Engineer: The surface our minibinder covers consists of strands, nearby loops and a short helical stretch on a lipocalin family protein from Tenuifilum.

The target sequence is: MKTAAIKYLMLTVFLFSLSCSEDITTLAEIKEKLIGEWEWVQSEGGLSGTEVLTPETTGIYRYIKFNEKDTVLVWENNENVQTTSYCLQREESILKNRESIILTINYKYFNNNDTIILPMRYIIVKIGRTLILEEDVYDGYKHWYTRL

The starting binder, our first reference, is: MRVRKRYEFEGVSVEVTIDEDSNMKVEARGEKDASVYVFAENYRNRIRFIVLVRREDGSPIIFTGSVDLEPGDYEYEFELSEDGTKAILIARRR

A model of the two together, with the target as the first chain:
Amino acid sequence: MKTAAIKYLMLTVFLFSLSCSEDITTLAEIKEKLIGEWEWVQSEGGLSGTEVLTPETTGIYRYIKFNEKDTVLVWENNENVQTTSYCLQREESILKNRESIILTINYKYFNNNDTIILPMRYIIVKIGRTLILEEDVYDGYKHWYTRL
Amino acid sequence: MRVRKRYEFEGVSVEVTIDEDSNMKVEARGEKDASVYVFAENYRNRIRFIVLVRREDGSPIIFTGSVDLEPGDYEYEFELSEDGTKAILIARRR
């Protein structure tokens, strides 16, 4: 009798664990929420850890658009400064040393002979009315955006 | 010399210096056969630098940092070693 009850409890716990495959669904939900336009509000961090950057302090007014075709566009002061690819992956973060939702933006820079790709990784800290992206590097910045 | 900072990470070394005249130098060096790049972003009173090292297999290593600089106009120079394993960013105050 005791053995049969224990087996049911273990099976029930296992079934609940199987139904927690929300991680895959959550990644798709994150992409749906990411699609759209976002206005840069501020950034915080840097080498000192206490630097706060705003449009007022920098003279940079930025917004970012993510589309369904894995393309991100960035405008600064009414100039399109990036049109490039992005991807979302569930990976171990460098900064936090744990599994996180990682947004990679493949920034393009041009020199006379070549295009240089800078694949910047961001941890998605929050996504809703506010988007919070933390650069997955030491001494990086955390960026706040608001949905347009 | 007002600031000197050195970073080492996965075979990449980065040295940042700021002299008494607010001239900044970022020197980044990778391993043999790596390709090294340095990028700068100017936020008025702060320069952010980003170092990209592409290893022989094409895998990237990215390092970033920032330094406070006195307000002013800065002229930027970028230098690469002949073998591509060292990159230098210089910001000179006008």

Analyst: The structures and binding effects we discuss are all computed, and none has been tested experimentally.

Engineer: Binder Lys5, in strand 1, rests against target Leu47. Would binding suffer with p.Lys5Arg?

Analyst: No, predicted binding improves, and this design becomes the reference. Arg5 has no stable target contact. Binder Phe78 gains contact with target Asn111, while binder Pro60 eases off target Pro119. These changes don't clearly explain the gain.

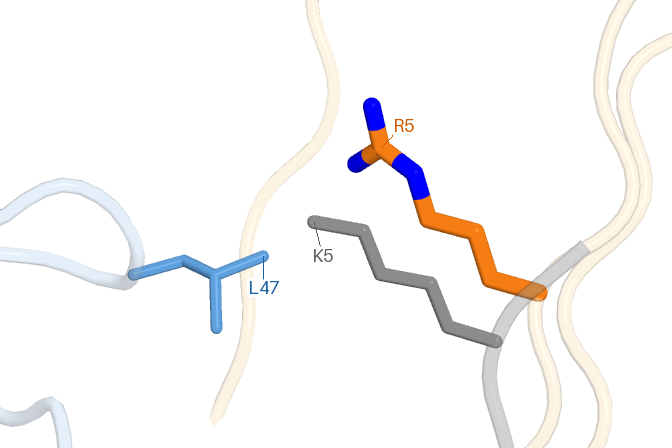
The p.Lys5Arg substitution near target Leu47, with the old side chain gray, the new one orange and target residues blue. Throughout, dashed lines are the polar contacts of just the one model drawn; the text follows the consensus of the predictions, so the two can differ.

Engineer: Binder Arg48, in strand 5, forms a salt bridge with target Glu135 and lies against target Tyr141. Briefly, p.Arg48Lys and binding?

Analyst: Greatly impaired, in the model. Lysine keeps both contacts, though others rearrange, so positive charge alone seems insufficient. Arginine's flat, hydrogen-bonding tip may matter.

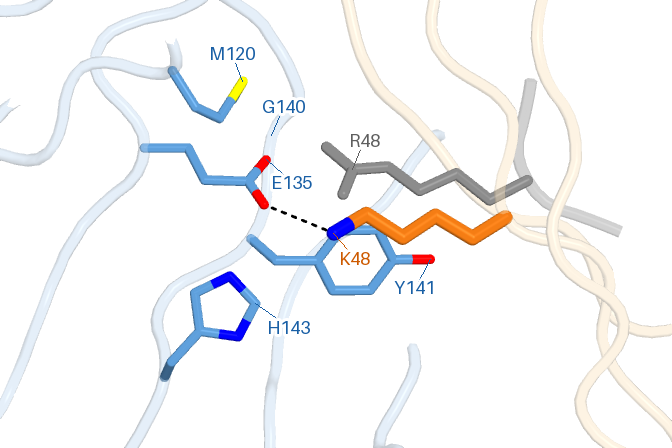
The p.Arg48Lys substitution with target Met120, Glu135 and Tyr141.

Engineer: Binder Pro60, in a loop, only grazes target Pro119. Does p.Pro60Lys make the binder less effective?

Analyst: Yes, it is predicted to be less effective. Lysine does settle against target Pro119, but losing proline's rigidity may outweigh that.

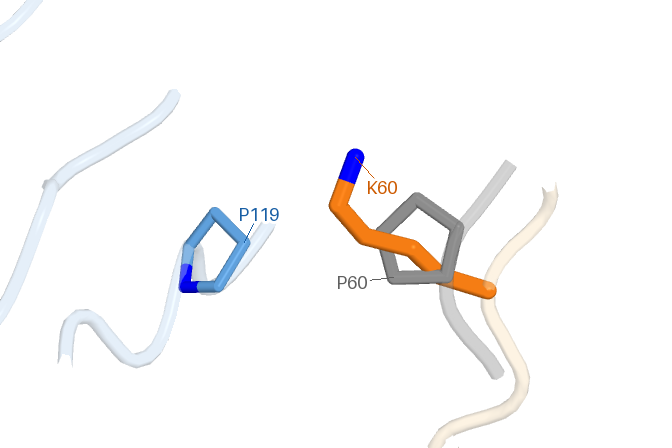
The p.Pro60Lys substitution beside target Pro119.

Engineer: Binder Thr64, in strand 6, skims the target loop from Val137 to Gly140. Is the p.Thr64Ile design a better binder than the reference?

Analyst: No, it is predicted to be far poorer. Isoleucine contacts target Met120 and Val137, but a small polar residue may suit the loop's edge better.

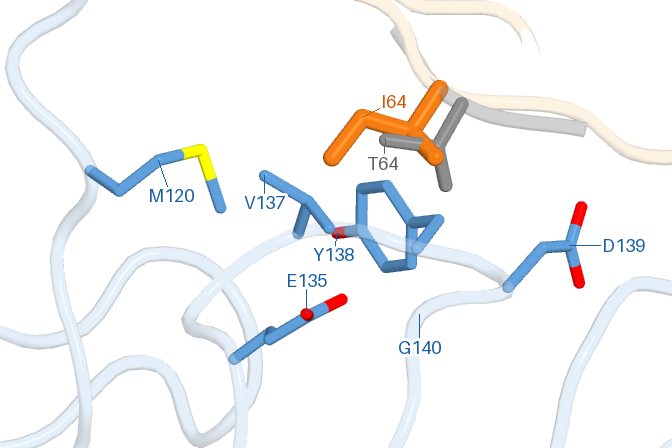
The p.Thr64Ile substitution with target Met120, Glu135 and Val137 to Gly140.

Engineer: Will the target be bound less tightly after p.Arg48Glu, which reverses the charge facing target Glu135?

Analyst: Yes, far less tightly by prediction. No reliable bound arrangement emerges, plausibly because the two carboxylates repel.

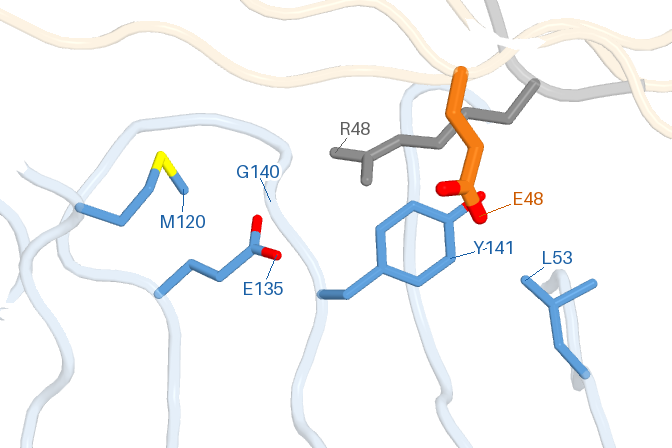
The p.Arg48Glu substitution with target Leu53, Glu135 and Tyr141.

Engineer: Binder Ile62, in strand 6, nestles against target Leu118, Met120 and Val137. Would binding suffer with p.Ile62Val?

Analyst: Yes, predicted binding suffers badly. Valine keeps only target Leu118, and binder Arg54 and Phe78 lose contacts too. With one carbon fewer, it probably cannot span this hydrophobic patch.

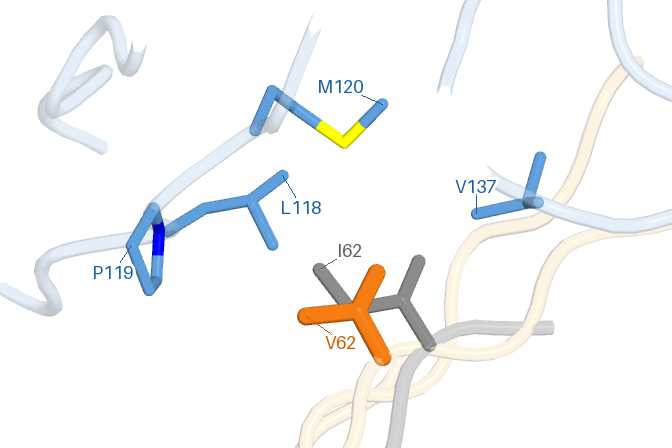
The p.Ile62Val substitution with target Leu118, Met120 and Val137.

Engineer: Back to binder Arg48, the partner of target Glu135 and Tyr141. What does p.Arg48Asn do to binding?

Analyst: It sharply impairs modelled binding, leaving the binder's placement uncertain. Short, neutral asparagine cannot form the salt bridge and probably falls short of the tyrosine.

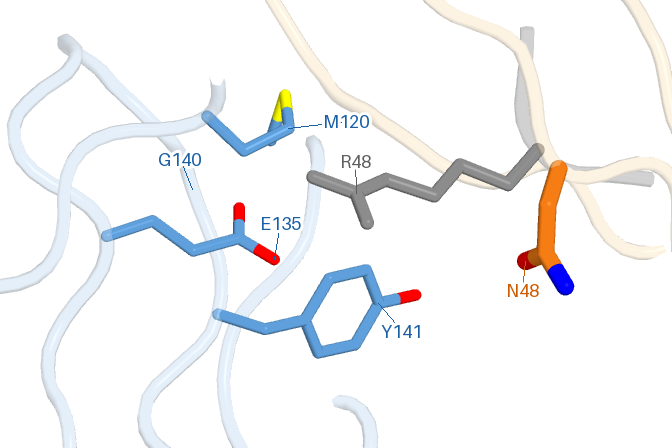
The p.Arg48Asn substitution with target Glu135 and Tyr141.

Engineer: Binder Arg54, in strand 5, hydrogen-bonds to the backbone of target Ile117. Does p.Arg54His render the binder less effective?

Analyst: Yes, less effective in the prediction. Histidine only brushes that residue, probably lacking the reach for the bond, and binder Phe78 loses target Asn111.

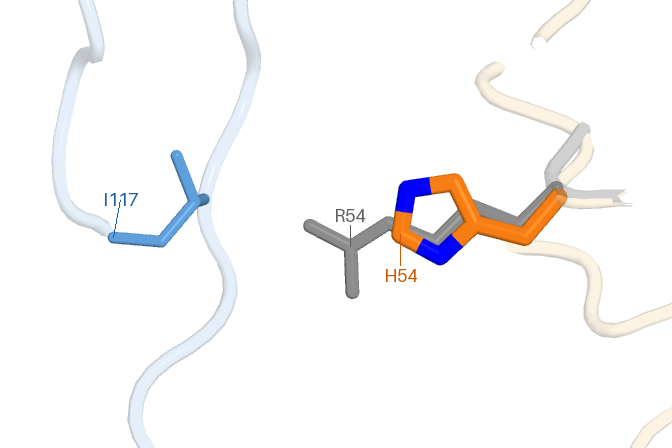
The p.Arg54His substitution beside target Ile117.

Engineer: With p.Thr64Tyr, a ring replaces the threonine that skims target Val137 to Gly140. Does this design bind better than the reference?

Analyst: No, it is expected to bind much worse, and no dependable complex emerges. As with isoleucine, the added bulk may fit poorly beside the loop.

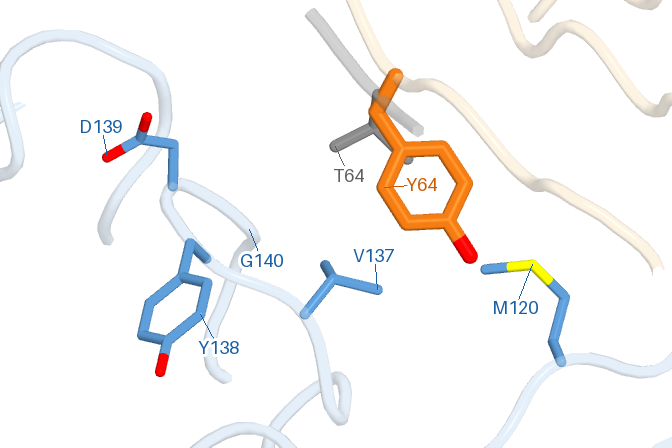
The p.Thr64Tyr substitution with target Met120 and Val137 to Gly140.

Engineer: Binder Glu70 sits in a loop without lasting target contact. Will the target be held less tightly after p.Glu70Pro?

Analyst: No, more tightly, the model suggests, so the reference now carries Arg5 and Pro70. Proline makes no stable contact either, so any benefit is presumably indirect, perhaps from stiffening the loop.

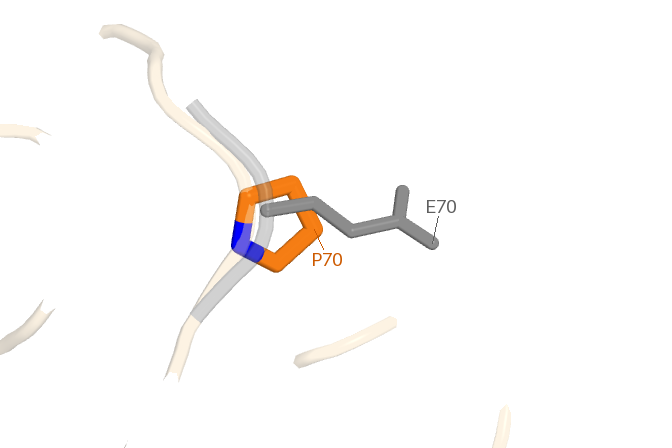
The p.Glu70Pro substitution, with no target residue close enough to draw.

Engineer: Binder Phe63, in strand 6, has no consistent target contact. Would binding suffer with p.Phe63Pro?

Analyst: Yes, predicted binding suffers severely. Proline also stays off the target, but the binder shifts, and its Arg44, Arg46 and Ile62 lose contacts with target Thr57, Glu51 and Leu118, respectively. Lacking a backbone amide hydrogen, proline probably disrupts the sheet.

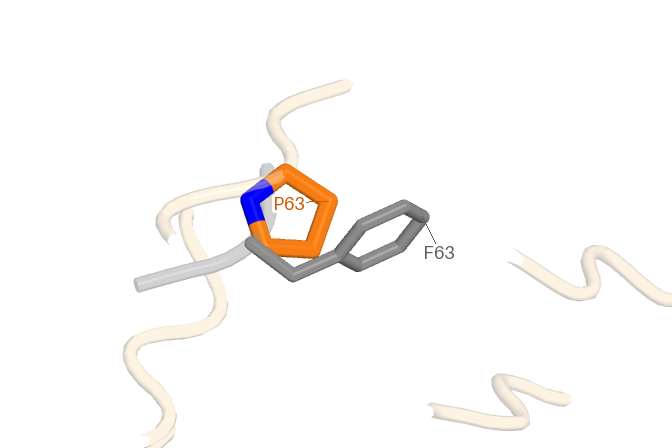
The p.Phe63Pro substitution, with no target residue in drawing range.

Engineer: Binder Ala40, in strand 4, also lacks a regular target partner. In short, p.Ala40Lys and binding?

Analyst: Heavily impaired, as computed. Lysine finds no partner and the binder moves, gaining contacts through its Arg5 and Tyr7 but losing some through its Phe39, Tyr43 and Arg44. The long, charged side chain may disturb the binder's own packing.

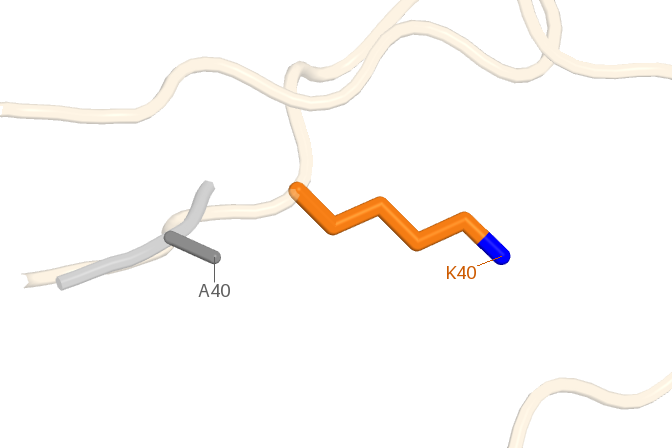
The p.Ala40Lys substitution, with the old binder overlaid on the new pose and no target residue near enough to draw.

Engineer: Binder Leu52, in strand 5, presses against target Leu118 and Pro119. Does p.Leu52Ile make binding less effective?

Analyst: Yes, far less effective by prediction, with no trustworthy placement. Isoleucine is the same size but branches nearer the backbone, which may spoil the fit.

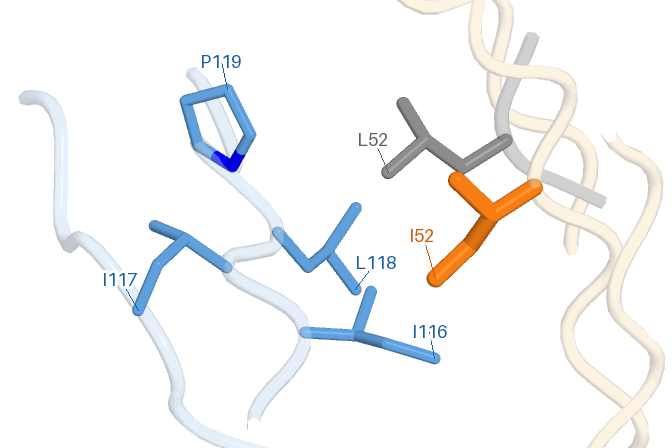
The p.Leu52Ile substitution with target Ile116 to Pro119.

Engineer: Binder Arg44, in a loop, hydrogen-bonds to the backbone of target Glu56 and Thr57 and leans on target Thr58. Is p.Arg44Glu an improvement on the reference?

Analyst: No, it gives a far poorer predicted binder. Glutamate holds no target contact, probably because it cannot donate hydrogen bonds to the helix's carbonyls.

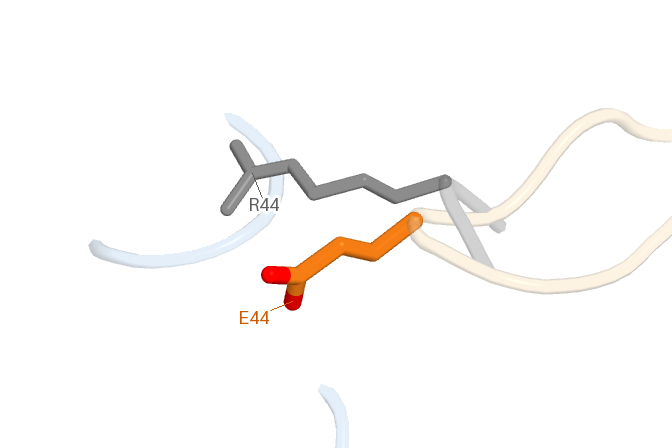
The p.Arg44Glu substitution, with the old binder overlaid on the new pose and no target residue near enough to show.

Engineer: Will binding be looser after p.Arg48Tyr, which replaces the arginine contacting target Glu135 and Tyr141?

Analyst: Yes, much looser in the model, and the complex is poorly defined. Tyrosine is flat but uncharged, so the missing salt bridge is a likely cause.

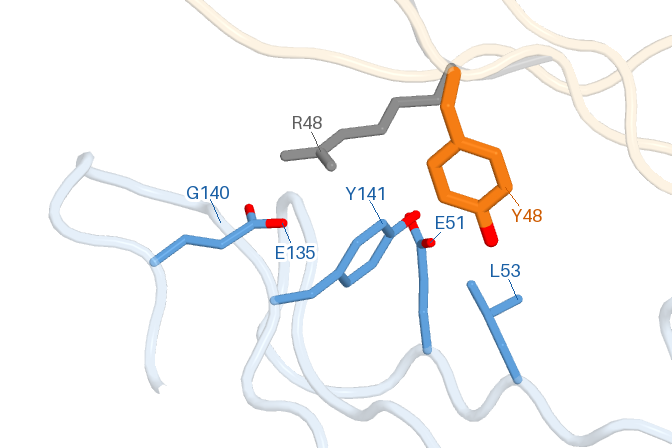
The p.Arg48Tyr variant overlaid on the earlier design's pose, with target Glu51, Glu135 and Tyr141.

Engineer: Binder Ile62 contacts target Leu118, Met120 and Val137. Would binding suffer with p.Ile62Phe?

Analyst: Yes, predicted binding suffers greatly. Phenylalanine touches the same residues, so contacts alone don't explain it. Taken with valine, this suggests the patch needs a particular size and shape.

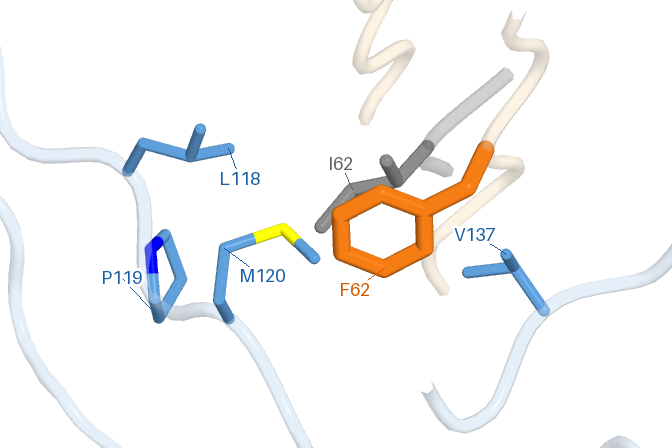
The p.Ile62Phe substitution with target Leu118, Met120 and Val137.

Engineer: Which design is best overall?

Analyst: The p.Lys5Arg/p.Glu70Pro design, which has a confidently modelled interface and is predicted to bind far better than the start.

Its sequence is: MRVRRRYEFEGVSVEVTIDEDSNMKVEARGEKDASVYVFAENYRNRIRFIVLVRREDGSPIIFTGSVDLPPGDYEYEFELSEDGTKAILIARRR

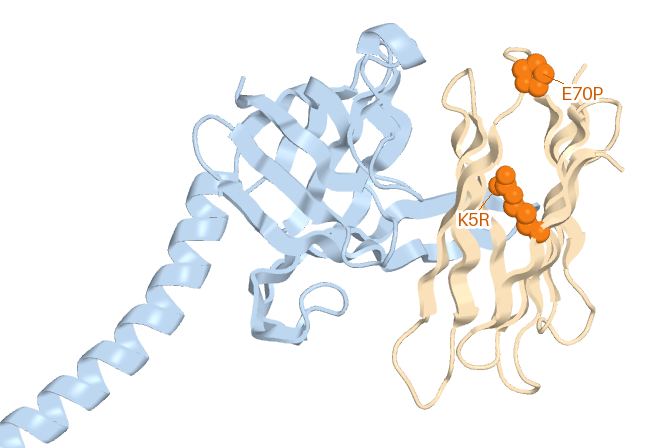
The final complex, with the target pale blue, the binder pale orange and side chains that differ from the start as orange spheres.

Engineer: What does this target want from a binder?

Analyst: The predictions favor a closely fitted hydrophobic center. Binder Leu52 and Ile62 cover target Leu118, Pro119, Met120 and Val137, and even similar side chains fare much worse. Binder Tyr37, Phe39 and Ile50 extend the cover across target Tyr109, Ile116 and Leu118, though no substitution tests them.

Around that center, they favor long, hydrogen-donating arginines: binder Arg48 for target Glu135 and Tyr141, and binder Arg44 and Arg54 for the target's backbone. Binder Tyr43 lies against target Leu53, Thr58 and Ile60, and binder Arg46 and Ser66 engage target Glu51, but these positions are also untested.

They also favor binder Arg5 and Pro70, although neither holds a target contact. They argue against replacing binder Pro60, adding bulk at Thr64, and putting lysine at strand position 40 or proline at strand position 63, where a residue that stays off the target can still shift the interface.